The target was an avidin family protein from Paracidovorax anthurii, possibly a single domain of it.

Target sequence: MIPEISGLWRSEQGGLPYRITQVDDRFVWETVHRNGVLETGIGGFLPGADEAAVGVADAAGARVPVDARWNFHGGAVGAKVRSASGQVVLQGLQAVRIEWSDGDHFQRVL

Starting minibinder sequence: MSEEERKKAIRETVDILAETAVILIAYYYKETGKDDKEKMKLIYEEIIERLKDYFSEEDFKEFKEEFEKNYPFELIYSIATSPKFSEFFKKNQ

The two are predicted to dock like this:
């Protein structure tokens, strides 16, 4: 079972809200930064993610791996693609946090 | 920015927005249960056109041409309505 991560998240590093839209094992987000720059991200769950989630109901802090990449549009700078691996942290069956390899983290708002 | 860097940035935007289009059209299809190509094509067009505010006119024209050339609506539609659409974007896992 792939964790459900659709919804509203907030970046810990910048405080920006991120709305994730998910279909099956793929997801996207868009956010507008305070300087007017658009960020678009795409990502997905790694193979075997449904197996990693099976025992989670009984364990705190289980983690399900994802990858993502994103870029920025607008302003004076051209598009710049970034990428990271991440861990979706479950509390019970509910995704509550996404920990990204770049050191930022998303915290579920809704 | 060099011309080479500009073209790379446009292509990277095309690739990310193509997957965005697949996911948003798949979301519409899954949520409504409707195989409504007219509505799905409007979603496809809206995703492209919203970048108009974020590129110069010349860069947007090139972005749109590259997007439509590499990811025409019929390809995006076929991927988005496929049961295993995610496999089309994962080649080196």
């Amino acid at each position: 079972m792939i964790p459900e991560i659709s919804g509203l998240w907030r970046s810990e590093q910048g405080g920006l809200p991120y709305r994730i839209t998910q279909v099956d094992d793929r997801f996207v987000w868009e956010t507008v930064h305070r300087n007017g720059v658009l960020e678009t991200g795409i990502g997905g769950f790694l193979p075997g993610a449904d197996e990693a989630a099976v025992g989670v109901a009984d364990a705190a802090g289980a983690r399900v791996p994802v990858d993502a990449r994103w870029n920025f549009h607008g302003g004076a700078v051209g598009a710049k693609v970034r990428s990271a691996s991440g861990q979706v942290v479950l509390q019970g069956l509910q995704a509550v946090r996404i920990e990204w390899s770049d050191g930022d983290h998303f915290q579920r708002v809704l | 920015m060099s011309e080479e860097e500009r073209k790379k940035a446009i292509r990277e935007t095309v690739d990310i927005l193509a997957e965005t289009a697949v996911i948003l059209i798949a979301y519409y299809y899954k949520e409504t249960g409707k195989d409504d190509k007219e509505k799905m094509k409007l979603i496809y067009e809206e995703i492209i056109e919203r970048l108009k505010d974020y590129f110069s006119e010349e860069d947007f024209k090139e972005f749109k041409e590259e997007f439509e050339k590499n990811y025409p609506f019929e390809l995006i539609y076929s991927i988005a309505t496929s049961p295993k659409f995610s496999e089309f974007f994962k080649k080196n896992q």

All structures and binding outcomes here were computed, and none was measured in an assay.

The first mutant had histidine in place of the binder's Gln93, and predicted binding was essentially unchanged. Neither side chain held a steady contact with the target from this position at the end of the chain. A salt bridge appeared between the binder's Glu19 and the target's Arg69, without evident benefit. The starting design remained the reference, the best design so far and the base for further changes.

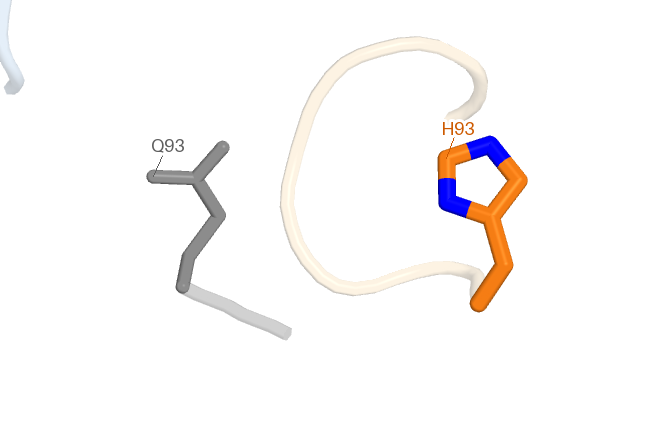
Histidine in place of Gln93, with the old binder laid onto the new pose and the old side chain gray, the new one orange and target residues blue in close-ups, though none is near enough to appear here. These views use one predicted model apiece and draw its polar contacts as dashes; only those that persist from model to model count as bonds in the text.

Valine in place of Leu17, isoleucine in place of Glu19 and asparagine in place of Ser86 were together predicted to impair binding severely. The mutant could not be placed on the target with confidence, so its contacts were unknown. In the reference, Leu17 had rested on the target's Thr40 and Ser86 on its Arg26, while Glu19 had formed a salt bridge with Arg26 and lain against Ile42. Removing that charge pair was a plausible cause, though the other changes could have contributed. None was kept.

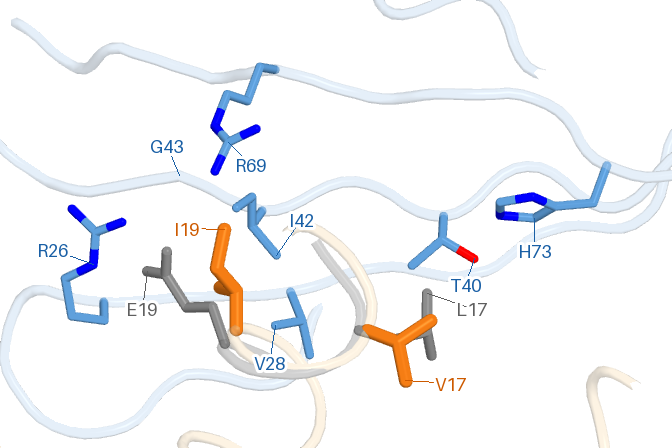
Isoleucine in place of Glu19 and valine in place of Leu17, laid onto the earlier design's pose near target Arg26, Thr40 and Ile42.

With tyrosine in place of Leu24, on the binder's first helix, the design came out ahead in the prediction. Leucine had lain against Thr21 and Val28 on the target's strands. Tyrosine preserved that packing and added a hydrogen bond to the target's Glu30. The gain belonged to this single change, probably because the ring could cover the nonpolar patch while its hydroxyl reached the carboxylate alongside. This mutant became the reference.

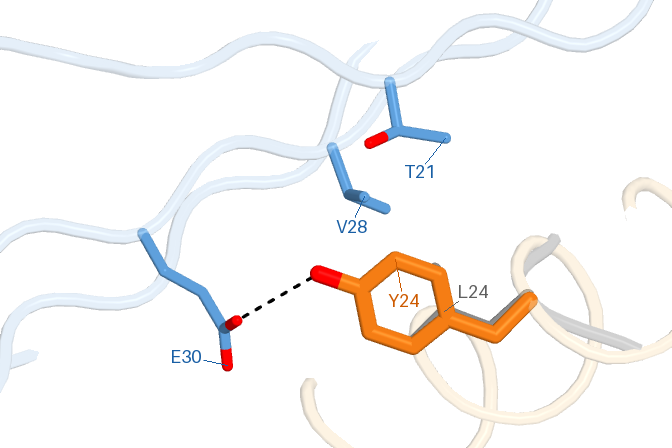
Tyrosine in place of Leu24, with target Thr21, Val28 and Glu30.

Threonine in place of Ser2, glutamine in place of Leu17 and leucine in place of Phe55 gave a predicted gain. Position 2 had no lasting target contact before or after. Where Leu17 had only packed against the target's Thr40, the glutamine hydrogen-bonded to it, a natural pairing for an amide and a hydroxyl. Leu55, in a binder loop, met the target's Val77, whereas phenylalanine had found no steady partner. The binder's Tyr54 and Ser56 also gained backbone hydrogen bonds to the target's Gly75, although Ala9 left target Ala79 and Leu51 left target His73. Either the new polar pairing or the better-seated loop could have been responsible. All three changes were carried forward.

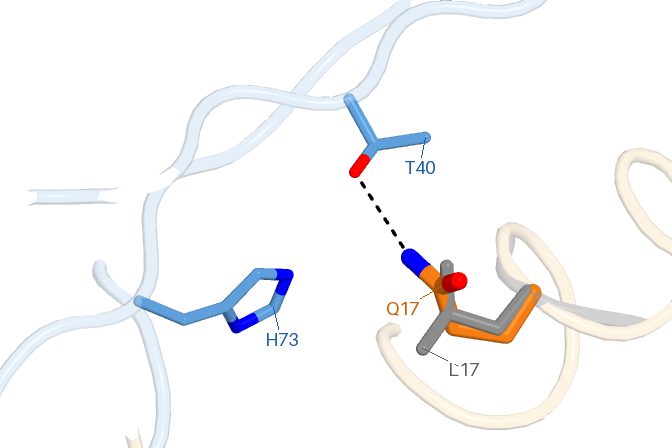
Glutamine in place of Leu17, with target Thr40 and His73.

Predicted binding stayed about level with serine in place of Leu55 and leucine in place of Lys90. Serine still touched the target's Val77, while Leu90 gave up the lysine's salt bridge to target Asp25. The binder's Leu51 regained target His73, and Ile16 slipped from target Thr40 and Asn71. Neither a large side chain at 55 nor that salt bridge appeared essential. The reference was retained.

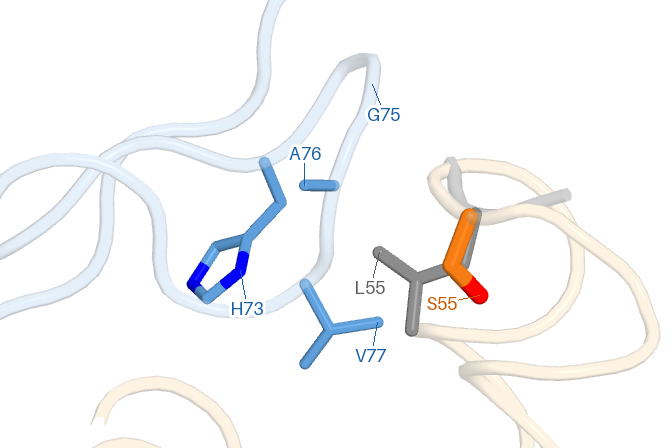
Serine in place of Leu55, with target His73, Gly75, Ala76 and Val77.

A mutant with valine in place of Ile16, histidine in place of Glu19 and phenylalanine in place of Tyr24 was expected to be a much weaker binder. Ile16 had reached the target's Thr40, Ile42, Trp70, Asn71 and Val81, but the shorter valine retained only Thr40. His19 stayed against target Ile42 without the salt bridge to Arg26. Phe24, lacking the hydroxyl, kept target Thr21 and Val28 but lost Glu30. The hydrogen bonds from Gln17 to target Thr40 and from Ser56 to target Gly75 went too, and a new salt bridge from Asp15 to target Arg69 did not compensate. Each change removed an interaction, so none could be singled out, and all were dropped.

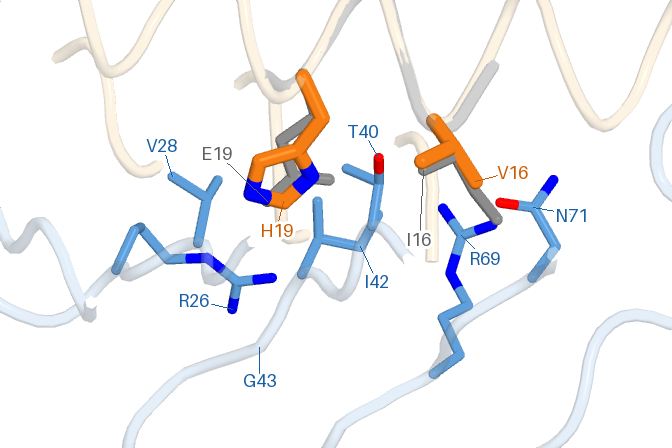
Valine in place of Ile16 and histidine in place of Glu19, with target residues including Arg26, Thr40, Ile42 and Asn71.

Valine in place of Tyr54 and glycine in place of Ser56 left predicted binding much as it was. Tyr54, on the second helix, had lain against the target's Leu38 and His73 and made backbone hydrogen bonds with Gly74 and Gly75. Valine held only His73, and Gly56 lost the serine's backbone bond to Gly75. Meanwhile the binder's Gln17 gained a hydrogen bond to target His73. The binder's grip on this glycine-rich loop therefore seemed dispensable, or at least replaceable. Neither change was adopted.

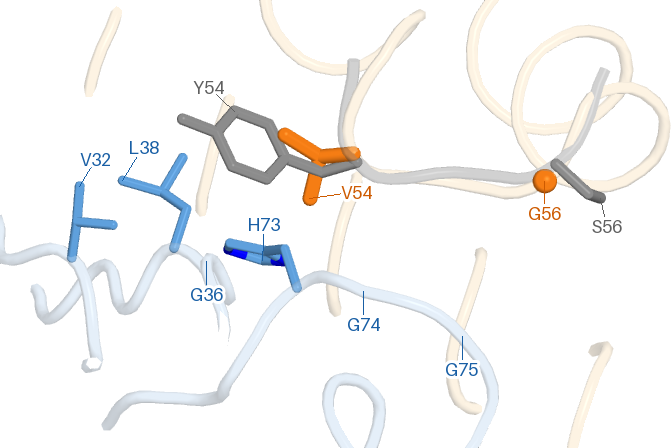
Valine in place of Tyr54 and glycine in place of Ser56, with target residues including Leu38, His73, Gly74 and Gly75.

Glutamine in place of Glu12 and lysine in place of Arg50 were predicted to improve binding. Gln12 lay against the target's Val81 as glutamate had, and a neutral amide may have been easier to hold beside a nonpolar side chain. Lys50 preserved the arginine's salt bridge with target Glu30 and also packed against that residue. Elsewhere, Leu55 picked up target His73, while Ile16 lost target Trp70, Tyr24 lost its packing on target Glu30 and Lys90 lost target Asp25. These small shifts did not clearly explain the gain. The double mutant became the reference.

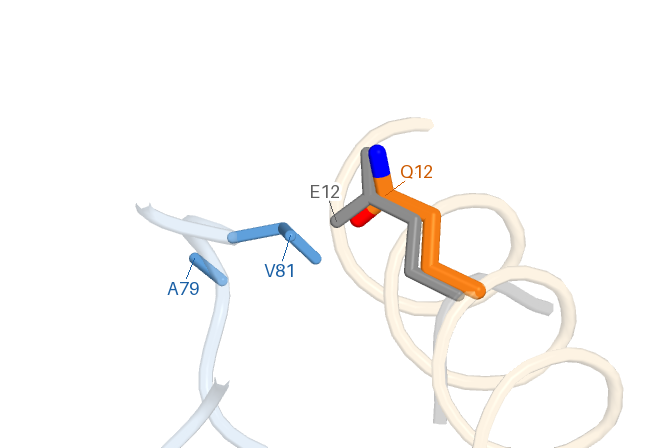
Glutamine in place of Glu12, with target Ala79 and Val81.

The design came out behind in the prediction with arginine in place of Tyr27, glutamate in place of Leu51 and lysine in place of Leu55. Arg27 kept the tyrosine's contacts with the target's Thr21 and Val23, adding hydrogen bonds to Ser6 and the Gln22 backbone. Glu51 hydrogen-bonded to target His73, which leucine had only grazed. Lys55, however, lost target Val77 and scarcely reached His73, and the binder's Ala9 and Ile10 also left Val77. The added hydrogen bonds may not have repaid the lost packing and the cost of drawing charged groups out of water. The changes were discarded.

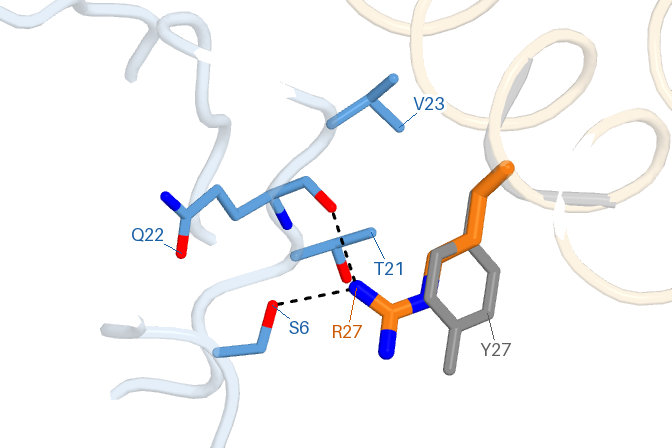
Arginine in place of Tyr27, with target Ser6, Thr21, Gln22 and Val23.

With alanine in place of Thr20, threonine in place of Ser56 and lysine in place of the binder's Tyr77, predicted binding was improved. Thr20 had only brushed the target's Val28, Thr40 and Ile42, and alanine still brushed Val28 and Ile42. Thr56 kept the backbone hydrogen bond to target Gly75 and now packed against it as well. Position 77 had no steady target contact in either form. The binder's Tyr24 regained its packing on target Glu30. A smaller residue at 20 may have let the helix settle, and the extra methyl at 56 may have helped, but their effects were not separated. All three entered the reference.

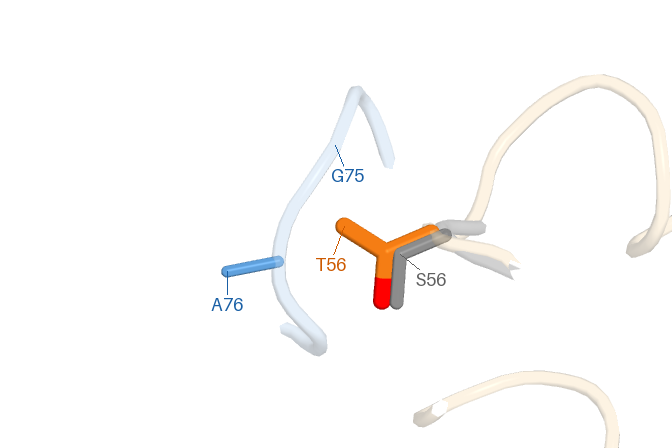
Threonine in place of Ser56, with target Gly75 and Ala76.

Leucine in place of Phe89, on the fifth helix, made no appreciable difference to predicted binding. Both side chains packed against the target's Arg26, suggesting that this contact did not need a ring. A hydrogen bond from Thr13 to target Asn71 and the salt bridge from Lys90 to target Asp25 appeared without evident benefit. The reference stood.

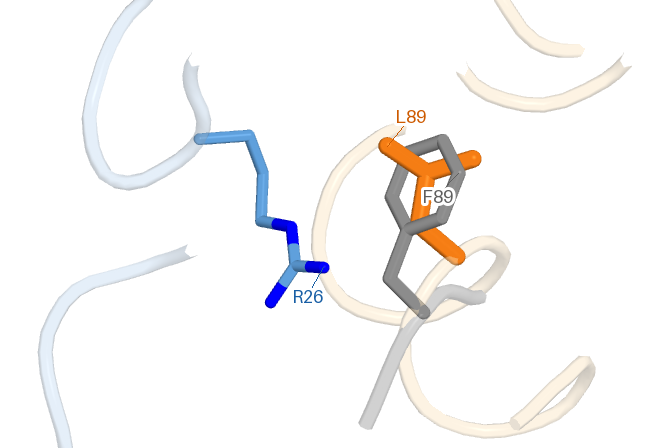
Leucine in place of Phe89, with target Arg26.

Isoleucine in place of Tyr27 and methionine in place of Phe89 brought a large predicted loss. Tyrosine had spanned the target's Thr21 and Val23, whereas isoleucine reached only Val23, and the neighbouring Tyr24 lost its packing on target Glu30. Met89 still lay against target Arg26. Since position 89 had tolerated leucine, the loss of the ring at 27 was the likelier cause, although methionine was not tested alone. Neither change was kept.

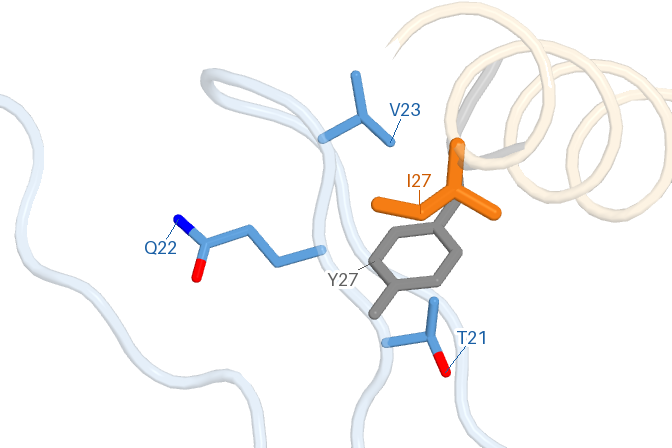
Isoleucine in place of Tyr27, with target Thr21, Gln22 and Val23.

For tryptophan in place of Tyr27 and histidine in place of Leu55, predicted binding was about the same as for the reference. Tryptophan covered both Thr21 and Val23 of the target, consistent with a preference for a broad aromatic face there. His55 packed against target His73 and hydrogen-bonded to it but lost Val77. The binder's Ala9 and Ile10 also left target Val77, and Met1 left target Ala79, so these outer contacts seemed negotiable. The reference was not replaced.

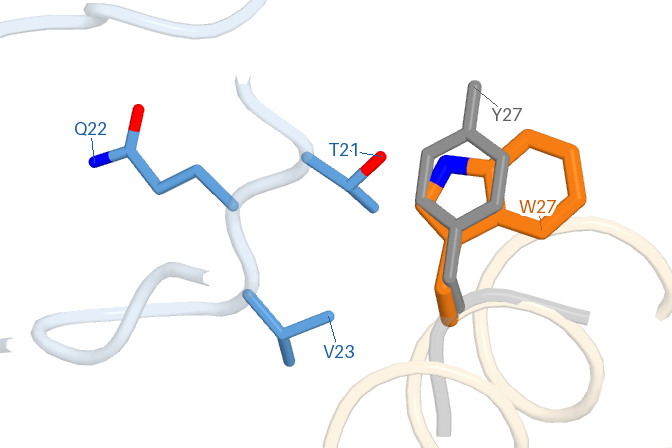
Tryptophan in place of Tyr27, with target Thr21, Gln22 and Val23.

Tyrosine in place of Met1, threonine in place of Tyr27 and leucine in place of Asp59 were predicted to impair binding. Met1 had touched the target's Ala79, while Tyr1 lay against Val77 and hydrogen-bonded to the Gly78 backbone. Thr27 reached target Thr21 but not Val23. Asp59 had packed against target Val77 and hydrogen-bonded to its backbone, which a leucine side chain cannot do, and Leu59 touched Ala76 instead. The result fitted a need for a ring at 27, but the rearrangement around the target's loop could also have mattered. The mutant was set aside.

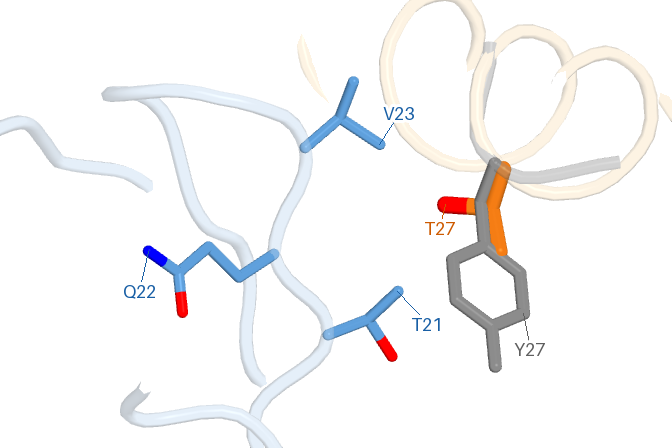
Threonine in place of Tyr27, with target Thr21, Gln22 and Val23.

Predicted binding was reduced by histidine in place of Asp15 together with serine in place of the binder's Ile23. Position 15 only skimmed the target's Arg69 in either form. Ile23 had packed against target Arg26, Phe27 and Val28, and the small, polar serine retained only Val28. The lost nonpolar packing was the more likely explanation, though removing a negative charge near Arg69 might have added to it. Both changes were dropped.

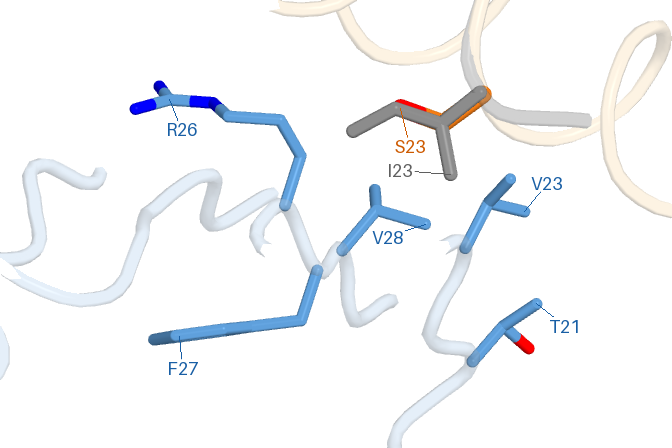
Serine in place of Ile23, with target residues including Arg26, Phe27 and Val28.

Glutamate in place of Gln12, arginine in place of Tyr24 and arginine in place of Lys90 came out roughly even with the reference in the prediction. Glu12 still lay against the target's Val81. Arg24 kept target Val28 and hydrogen-bonded to Thr21, but lost the tyrosine's contacts with Glu30. Arg90 formed a salt bridge with target Asp25, where lysine had held no steady contact. Gains and losses may have cancelled, but neither Gln12 nor the bond from position 24 to Glu30 looked indispensable. The reference stayed as it was.

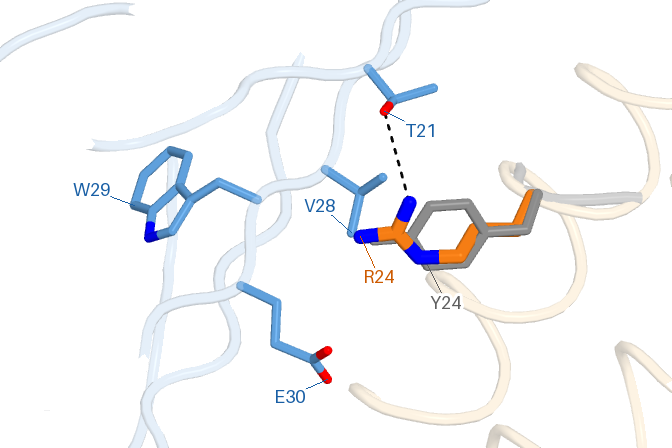
Arginine in place of Tyr24, with target Thr21, Val28, Trp29 and Glu30.

The best design overall was the reference established when Ala20, Thr56 and Lys77 were added to the earlier Thr2, Gln12, Gln17, Tyr24, Lys50 and Leu55. It had a confidently modelled interface and was expected to be a much stronger binder than the starting design.

Final sequence: MTEEERKKAIRQTVDIQAEAAVIYIAYYYKETGKDDKEKMKLIYEEIIEKLKDYLTEEDFKEFKEEFEKNYPFELIKSIATSPKFSEFFKKNQ

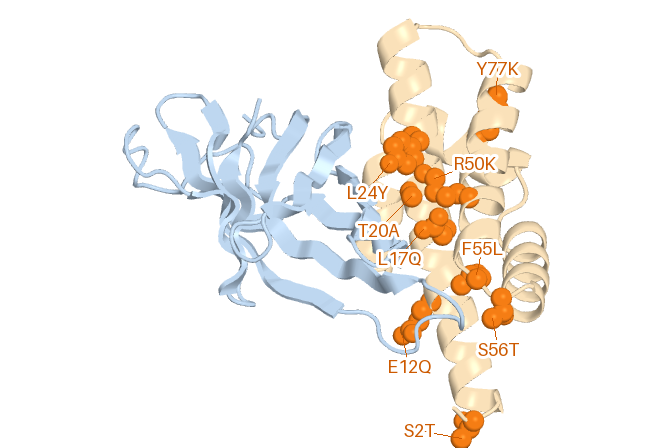
The whole final complex, with the target pale blue, the binder pale orange and side chains that differ from the start as orange spheres.

The predictions favored a binder whose first helix lay across the target's strands, with substantial nonpolar side chains flanked by matched polar groups. That meant isoleucine at 16 against target Thr40 and Ile42, isoleucine at 23 against target Arg26, Phe27 and Val28, and tyrosine or tryptophan at 27 across target Thr21 and Val23. Glutamate at 19 paired with target Arg26, glutamine at 17 with target Thr40, and lysine at 50 with target Glu30. Position 24 favored a long side chain able to pack on target Val28 and donate a hydrogen bond, and tyrosine there was the only gain traced to a single change. Positions 54 to 56, 89, 90 and 93 were more forgiving. The changes to avoid, although all were seen only in combinations, were shrinking Ile16 or Ile23, removing the charge at 19, giving up the aromatic ring at 27, and trading nonpolar packing near target His73 and Val77 for charged side chains.